User: The target is a DUF2089 domain-containing protein from Bacteroidota.

Target sequence: MIPKLPIQCPSCENVLLVRQLICENCDTTVSGRYMLPVFLKLTEEEQQFILQFLISSGSLKEMAAKMSISYPTVRNKLDDIIEKISKL

Starting minibinder sequence: GLVSEEAKQLYIIIVLLAIRLSKKLSRRTKRRLAREYVRRIREAKTPREAQRVMRDFLDDFEREQEREAAQ

Co-folded model of the target and the binder:
Amino acid sequence: MIPKLPIQCPSCENVLLVRQLICENCDTTVSGRYMLPVFLKLTEEEQQFILQFLISSGSLKEMAAKMSISYPTVRNKLDDIIEKISKL
Amino acid sequence: GLVSEEAKQLYIIIVLLAIRLSKKLSRRTKRRLAREYVRRIREAKTPREAQRVMRDFLDDFEREQEREAAQ
């Protein structure tokens, strides 16, 4: 089982910071207080939705067909994600 | 408040990847869309401005893909 990167604190649900990174090749550690990239602050569903948009070559009609939802639903979800990103 | 530089960078990545991955757009149209929308994202200051640019991009991108696919 491959562990997933946690995004939210399991105790209080606040967004986590990265305190340490390691290089598996030379065992160097990099320590600090690093913010997660904005993309990772989206939910897994939101991330997958953006990836589906890109994989569908940006065709919202093809994306809607693949996901078995309406075109307006796809567009509204993208608009919601766009709004969320603007506030992160 | 102001839209963060990190949010703008994510928008730019999304725009450029969508354009790059499109199989329907001509090279000229890809260049126009990239130049126009990257500039407008960089110039946006508020979340509302950035949202408007991205919604305009989605509309323009979809319209151009439909137009060029019909040729």

The structures and binding changes discussed here are all computed predictions, not measurements.

Suppose someone swaps in A7I, in the binder's first helix. Is that an upgrade for predicted binding?

Advisor: No, it is a large predicted downgrade. The binder's A7 rests against the target's I85, and with isoleucine there the binder has no reliable placement on the target. The likely reason is that a spot fitting a methyl group cannot take a branched side chain. The starting sequence remains the working design.

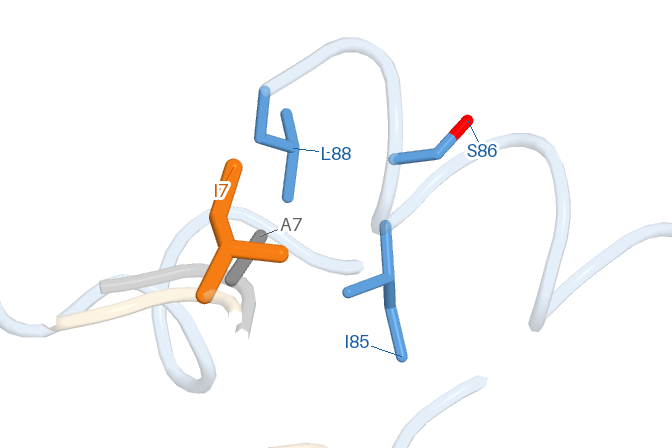
A7I near the target's I85, S86 and L88, with the old side chain in gray, the new one in orange and target residues in blue. These views use one predicted model apiece and draw its polar contacts as dashes; some don't hold up in repeat predictions, and the text doesn't count them.

User: If you try F61H in the binder's third helix, what outcome for binding do you anticipate?

Advisor: A predicted improvement. Phenylalanine lies against G58 in a target loop. Histidine keeps that contact and adds a hydrogen bond to the glycine's backbone, which suggests that a polar ring suits this loop. Nearby, the binder's E62 trades a hydrogen bond to the target's Y71 for one to the backbone of the target's L60. F61H joins the working design.

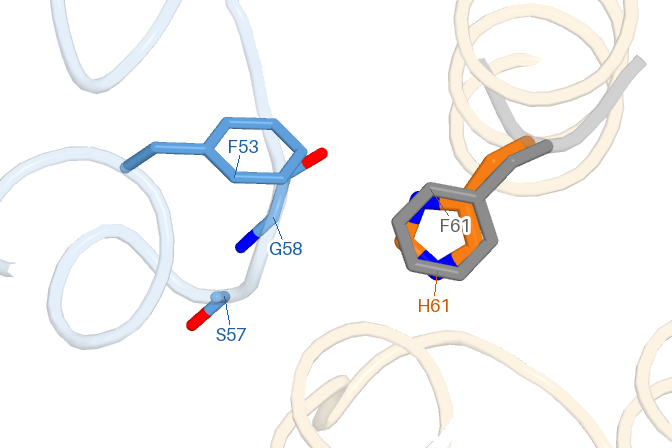
F61H beside the target's F53, S57 and G58.

User: If we make L21R in the first helix, do we lose affinity?

Advisor: No, we are predicted to gain it. Leucine offers only nonpolar contact with the target's L54. Arginine hydrogen-bonds to that residue's backbone and also forms a backbone hydrogen bond with the target's S57. A polar residue may be more at home here, where a target helix gives way to a loop. L21R is carried forward.

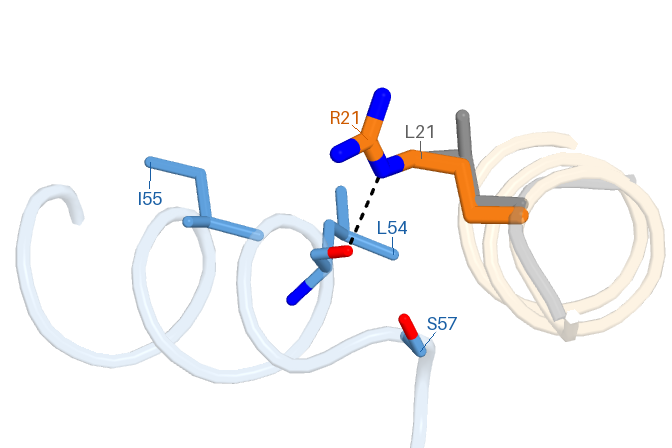
L21R with the target's L54, I55 and S57.

User: How is the thermodynamic favorability of binding affected by R55K, in the third helix?

Advisor: It is essentially unaffected in the prediction. Like arginine, lysine lies against the target's D79 and has a backbone hydrogen bond with its R75. Either long, positive side chain seems to serve beside the aspartate. The working design keeps R55.

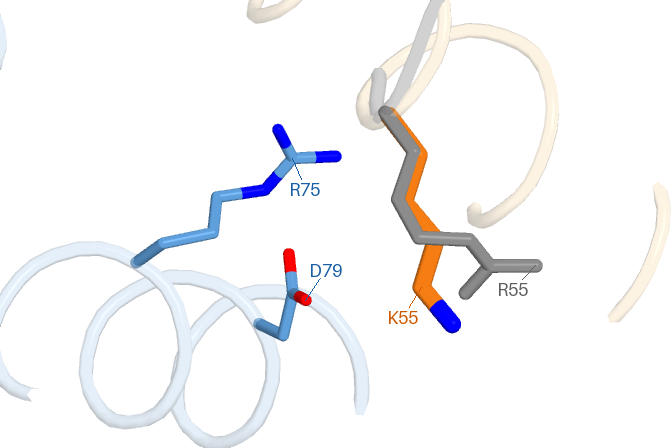
R55K next to the target's R75 and D79.

User: Is the variant with A7L, Y11F, R21K and D59I worse at binding the target than the working design?

Advisor: Yes, it is predicted to be far worse, and no dependable complex emerges. In the first helix, the edits enlarge the alanine facing the target's I85, remove the hydroxyl that bonds to its backbone at I82 and S86, and replace the arginine by its L54. In the third, D59I removes the charge that pairs with the target's R75. Crowding at position 7 would fit the A7I result, but no single edit can be blamed. None is kept.

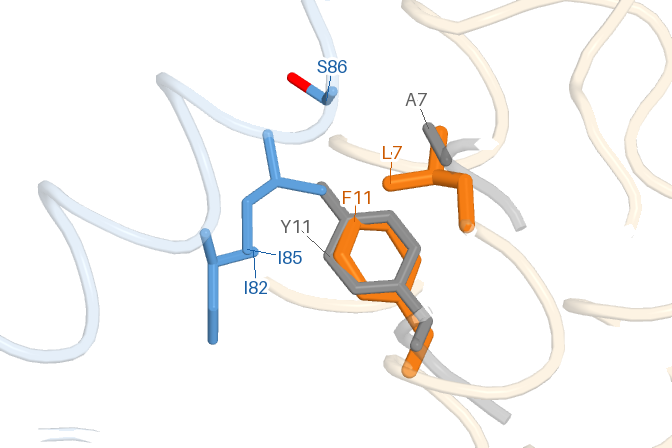
Y11F and A7L near the target's I82, I85 and S86.

User: Suppose someone swaps in E62I, in the third helix. Is that an upgrade?

Advisor: No, it is a downgrade in modelled binding. The glutamate touches the target's S59 and L60 and hydrogen-bonds to the backbone of its L60 and K61. Isoleucine retains only the L60 contact. The binder's H61 and Q65 also lose their bonds to the target's G58 backbone, with H61 turning to that of S57. The glutamate probably anchors a small polar network, and it stays.

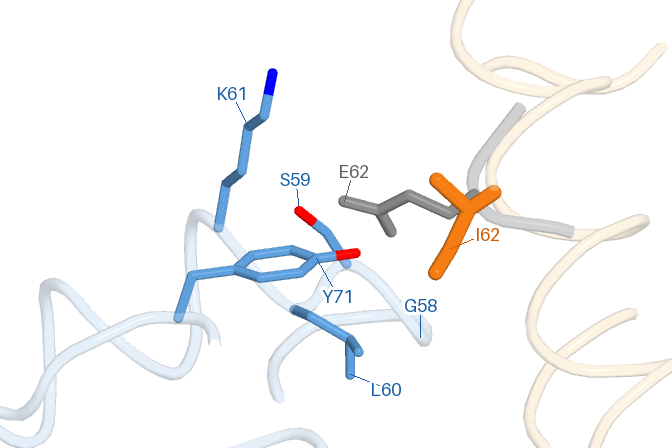
E62I among the target's G58, S59, L60, K61 and Y71.

User: What do you anticipate from Y11H in the first helix?

Advisor: A decline in predicted binding. Tyrosine spans the target's I82, I85 and S86, bonding to the backbone of I82 and S86. Histidine still meets both isoleucines and hydrogen-bonds to S86, but the backbone bonds go. The binder's I14 also loses touch with the target's F53, and its Q51 with the target's I82. A smaller, more polar ring plausibly covers this hydrophobic patch less well. Y11 stays.

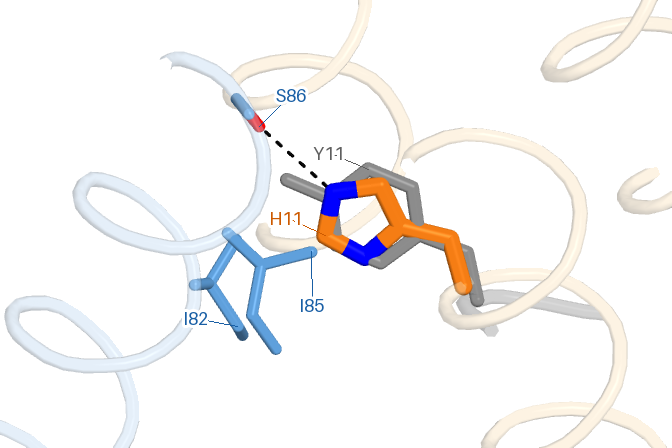
Y11H against the target's I82, I85 and S86.

User: If we make L17T in the same helix, do we lose affinity?

Advisor: No, predicted affinity is about the same. Threonine sits against the target's L54 as leucine does, so its methyl group may be enough for this contact. With no clear gain, the working design keeps L17.

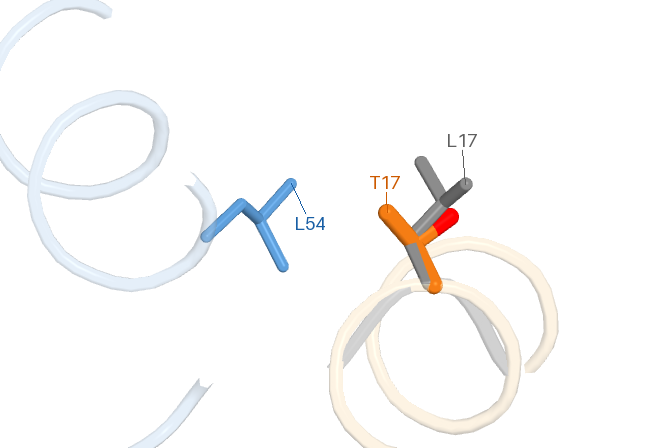
L17T beside the target's L54.

User: How is the favorability of binding affected by E6G, Q51S, R55K and E66D together?

Advisor: It is computed to go up. Near the end of the third helix, D66 forms a salt bridge with the target's K61, which E66 only grazes. Earlier in that helix, Q51 contacts the target's I82 and E83 and hydrogen-bonds to its S86, whereas the shorter serine hardly reaches them. K55 keeps the arginine's contacts, and position 6 in the first helix just brushes the target's V38 either way.

The salt bridge is an appealing explanation, but only R55K has been seen alone, with little effect, so the gain belongs to the set. All four enter the working design.

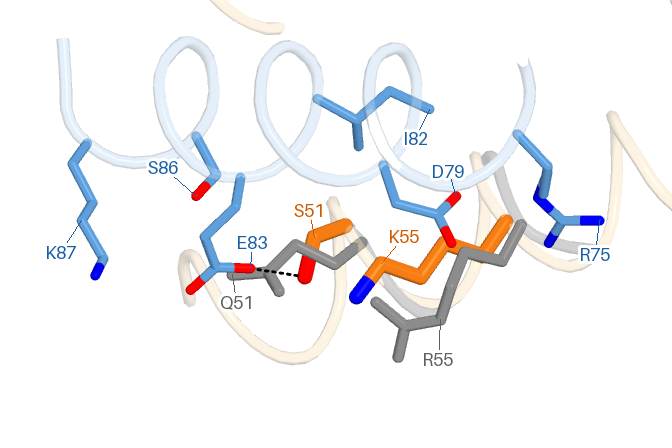
Q51S and R55K with the target's R75, D79, I82, E83 and S86.

User: Is the Y11F variant worse at binding than this working design?

Advisor: No, it is predicted to be about equivalent. Phenylalanine gives up tyrosine's hydrogen bonds to the target backbone but still covers I82, I85 and S86, and the binder's S51 picks up a bond to that serine. Taken with Y11H, this suggests that the large hydrophobic ring matters more than the hydroxyl. Y11 is retained.

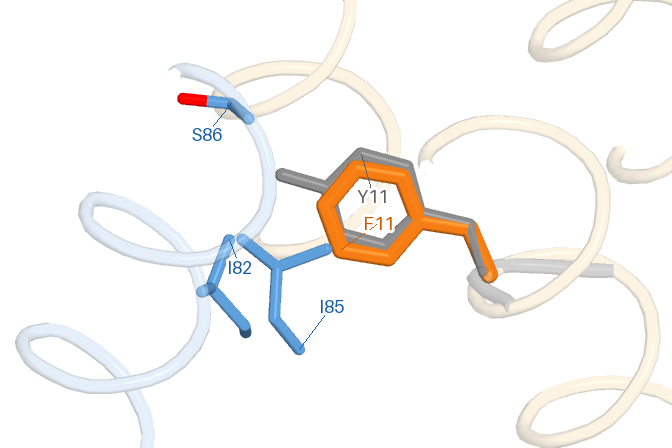
Y11F facing the target's I82, I85 and S86.

User: Suppose someone puts L58Q into the third helix. Is that an upgrade?

Advisor: No, it is a severe downgrade in predicted binding. The binder's L58 nestles among the target's F53, R75 and I82, and with glutamine there is no trustworthy docked arrangement. A polar amide is probably costly to bury in such a largely nonpolar site. L58 stays.

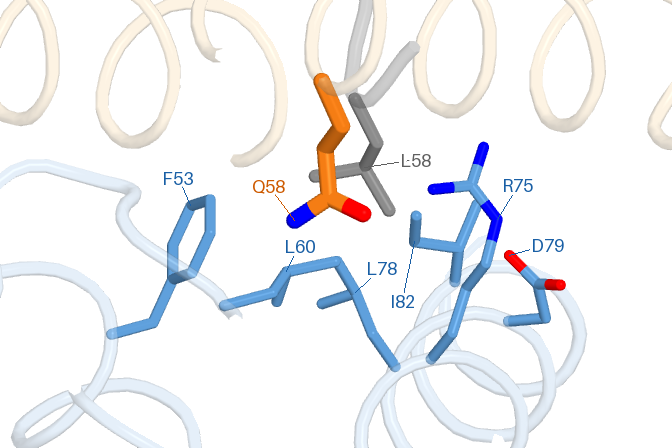
L58Q amid the target's F53, L60, R75, L78, D79 and I82.

User: If you try I14S, L17F, R21F and M54G together, what do you anticipate?

Advisor: A steep predicted decline, with the binding mode left uncertain. I14S and M54G remove hydrophobic side chains that meet the target's I50 and I82 from the first and third helices, respectively. L17F and R21F put bulky rings by the target's L54 and forfeit arginine's bond to its backbone. Lost packing and crowding could both contribute, but their effects cannot be separated. The working design is unchanged.

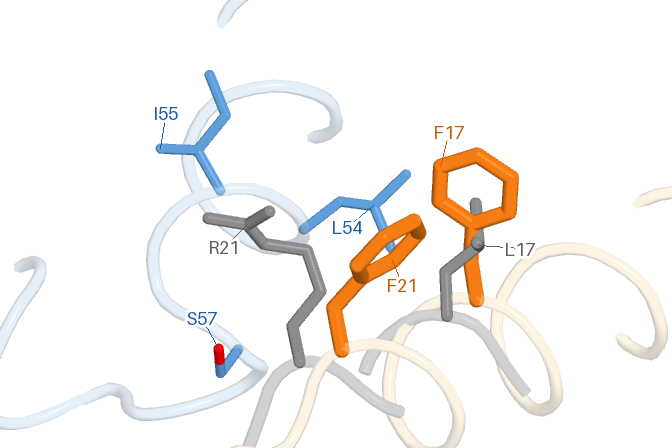
R21F and L17F near the target's L54, I55 and S57.

User: If we make R21H alone, do we lose affinity?

Advisor: No, affinity is expected to hold roughly steady. Arginine bonds to the backbone of the target's L54 and leans on its S57, while histidine only skims both. The contacts do not explain this tolerance. It may be that the earlier gain from L21R owes more to replacing leucine with something polar than to a particular hydrogen bond. R21 remains.

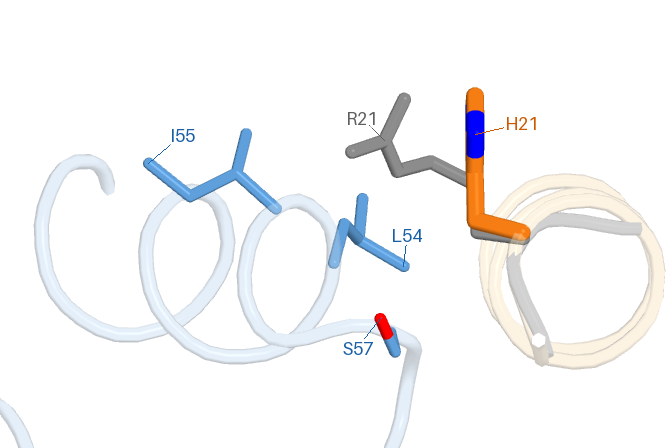
R21H alongside the target's L54, I55 and S57.

User: What happens to the favorability of binding with G6V, H61E, E62Y and D66Q?

Advisor: It goes down sharply in the prediction, and the binder cannot be placed with any certainty. G6V changes a position that scarcely meets the target's V38. The other edits replace third-helix residues that bond to the target backbone at G58, L60 and K61 and pair with the charge of K61. Disruption of that network is a reasonable guess, consistent with E62I, though no edit is isolated. All are dropped.

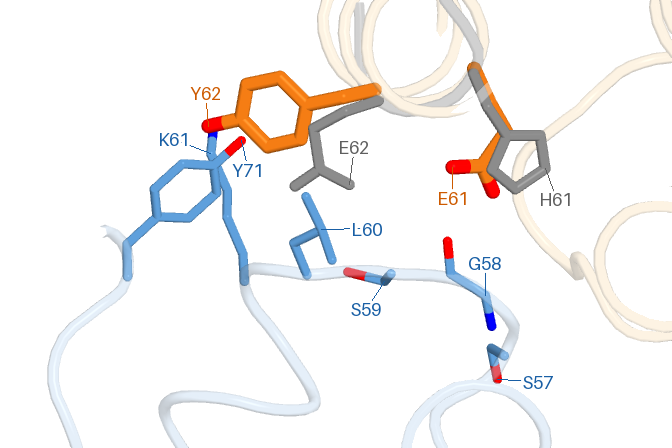
E62Y and H61E, with the variant laid onto the working design's pose, near the target's S57, G58, S59, L60, K61 and Y71.

User: Is the L58A variant worse at binding than the working design?

Advisor: Yes, its predicted binding is worse. Where leucine fits against the target's F53, R75 and I82, alanine makes only glancing contact with R75 and L78. The binder's S51 gains a hydrogen bond to the target's S86, which evidently does not compensate. The drop is milder than with L58Q, suggesting that underfilling this site costs less than putting an amide in it. Leucine is kept.

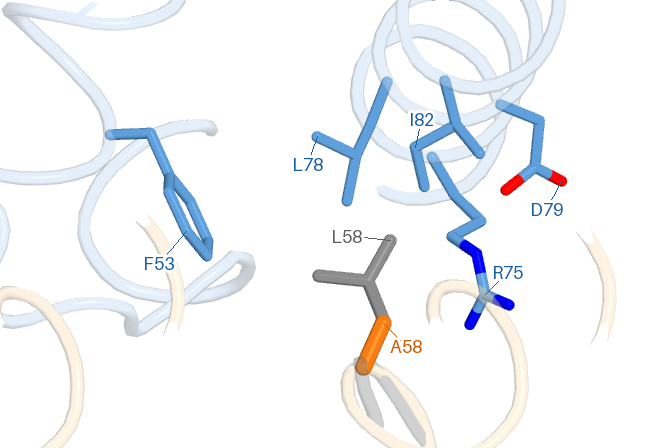
L58A with the target's F53, R75, L78, D79 and I82.

User: Suppose someone swaps in L10T, in the first helix. Is that an upgrade?

Advisor: No, predicted binding is more of a wash. Leucine touches the target's V38, F39 and I85. Threonine keeps V38 and I85, so reaching F39 appears dispensable. The working design keeps L10.

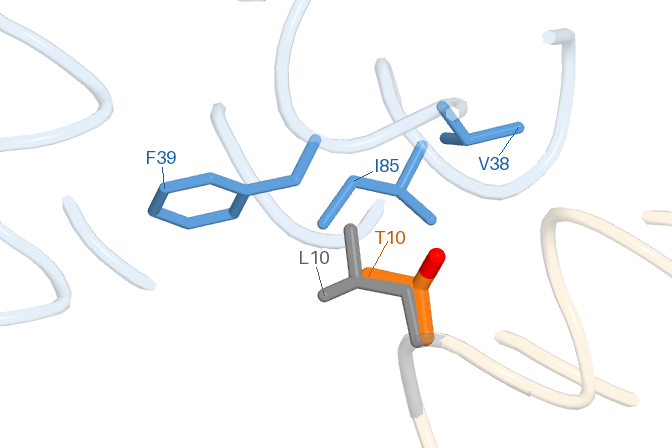
L10T beside the target's V38, F39 and I85.

User: Which design is best overall?

Advisor: It is the working design carrying E6G, L21R, Q51S, R55K, F61H and E66D. It is predicted to bind far better than the starting design, and its interface is modelled with confidence.

Final sequence: GLVSEGAKQLYIIIVLLAIRRSKKLSRRTKRRLAREYVRRIREAKTPREASRVMKDFLDDHEREQDREAAQ

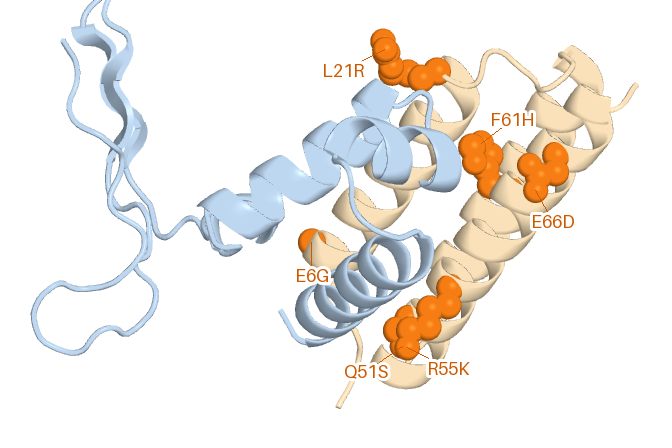
The whole final complex, with the target in pale blue, the binder in pale orange and side chains that differ from the start as orange spheres.

User: What does this target want from a binder?

Advisor: The predictions favor a closely fitted hydrophobic center. That means leucine at binder position 58, against the target's F53 and I82, and tyrosine or phenylalanine at 11, over the target's I82 and I85. Position 7 appears to need a small residue such as alanine. The binder's I14 and M54 add nonpolar contact and its D59 pairs with the target's R75, though their individual importance is untested.

Around the target loop from S57 to S59, the predictions favor polar side chains: histidine at binder position 61 and glutamate at 62 to bond with the target backbone, and arginine or histidine at 21. Aspartate at 66, opposite the target's K61, belongs to a favorable combination. Binder positions 10 and 17 each tolerate threonine, and 55 takes arginine or lysine.

The predictions argue against bulk at binder position 7, histidine at 11, a polar or very small residue at 58, and a hydrophobic replacement for the glutamate at 62.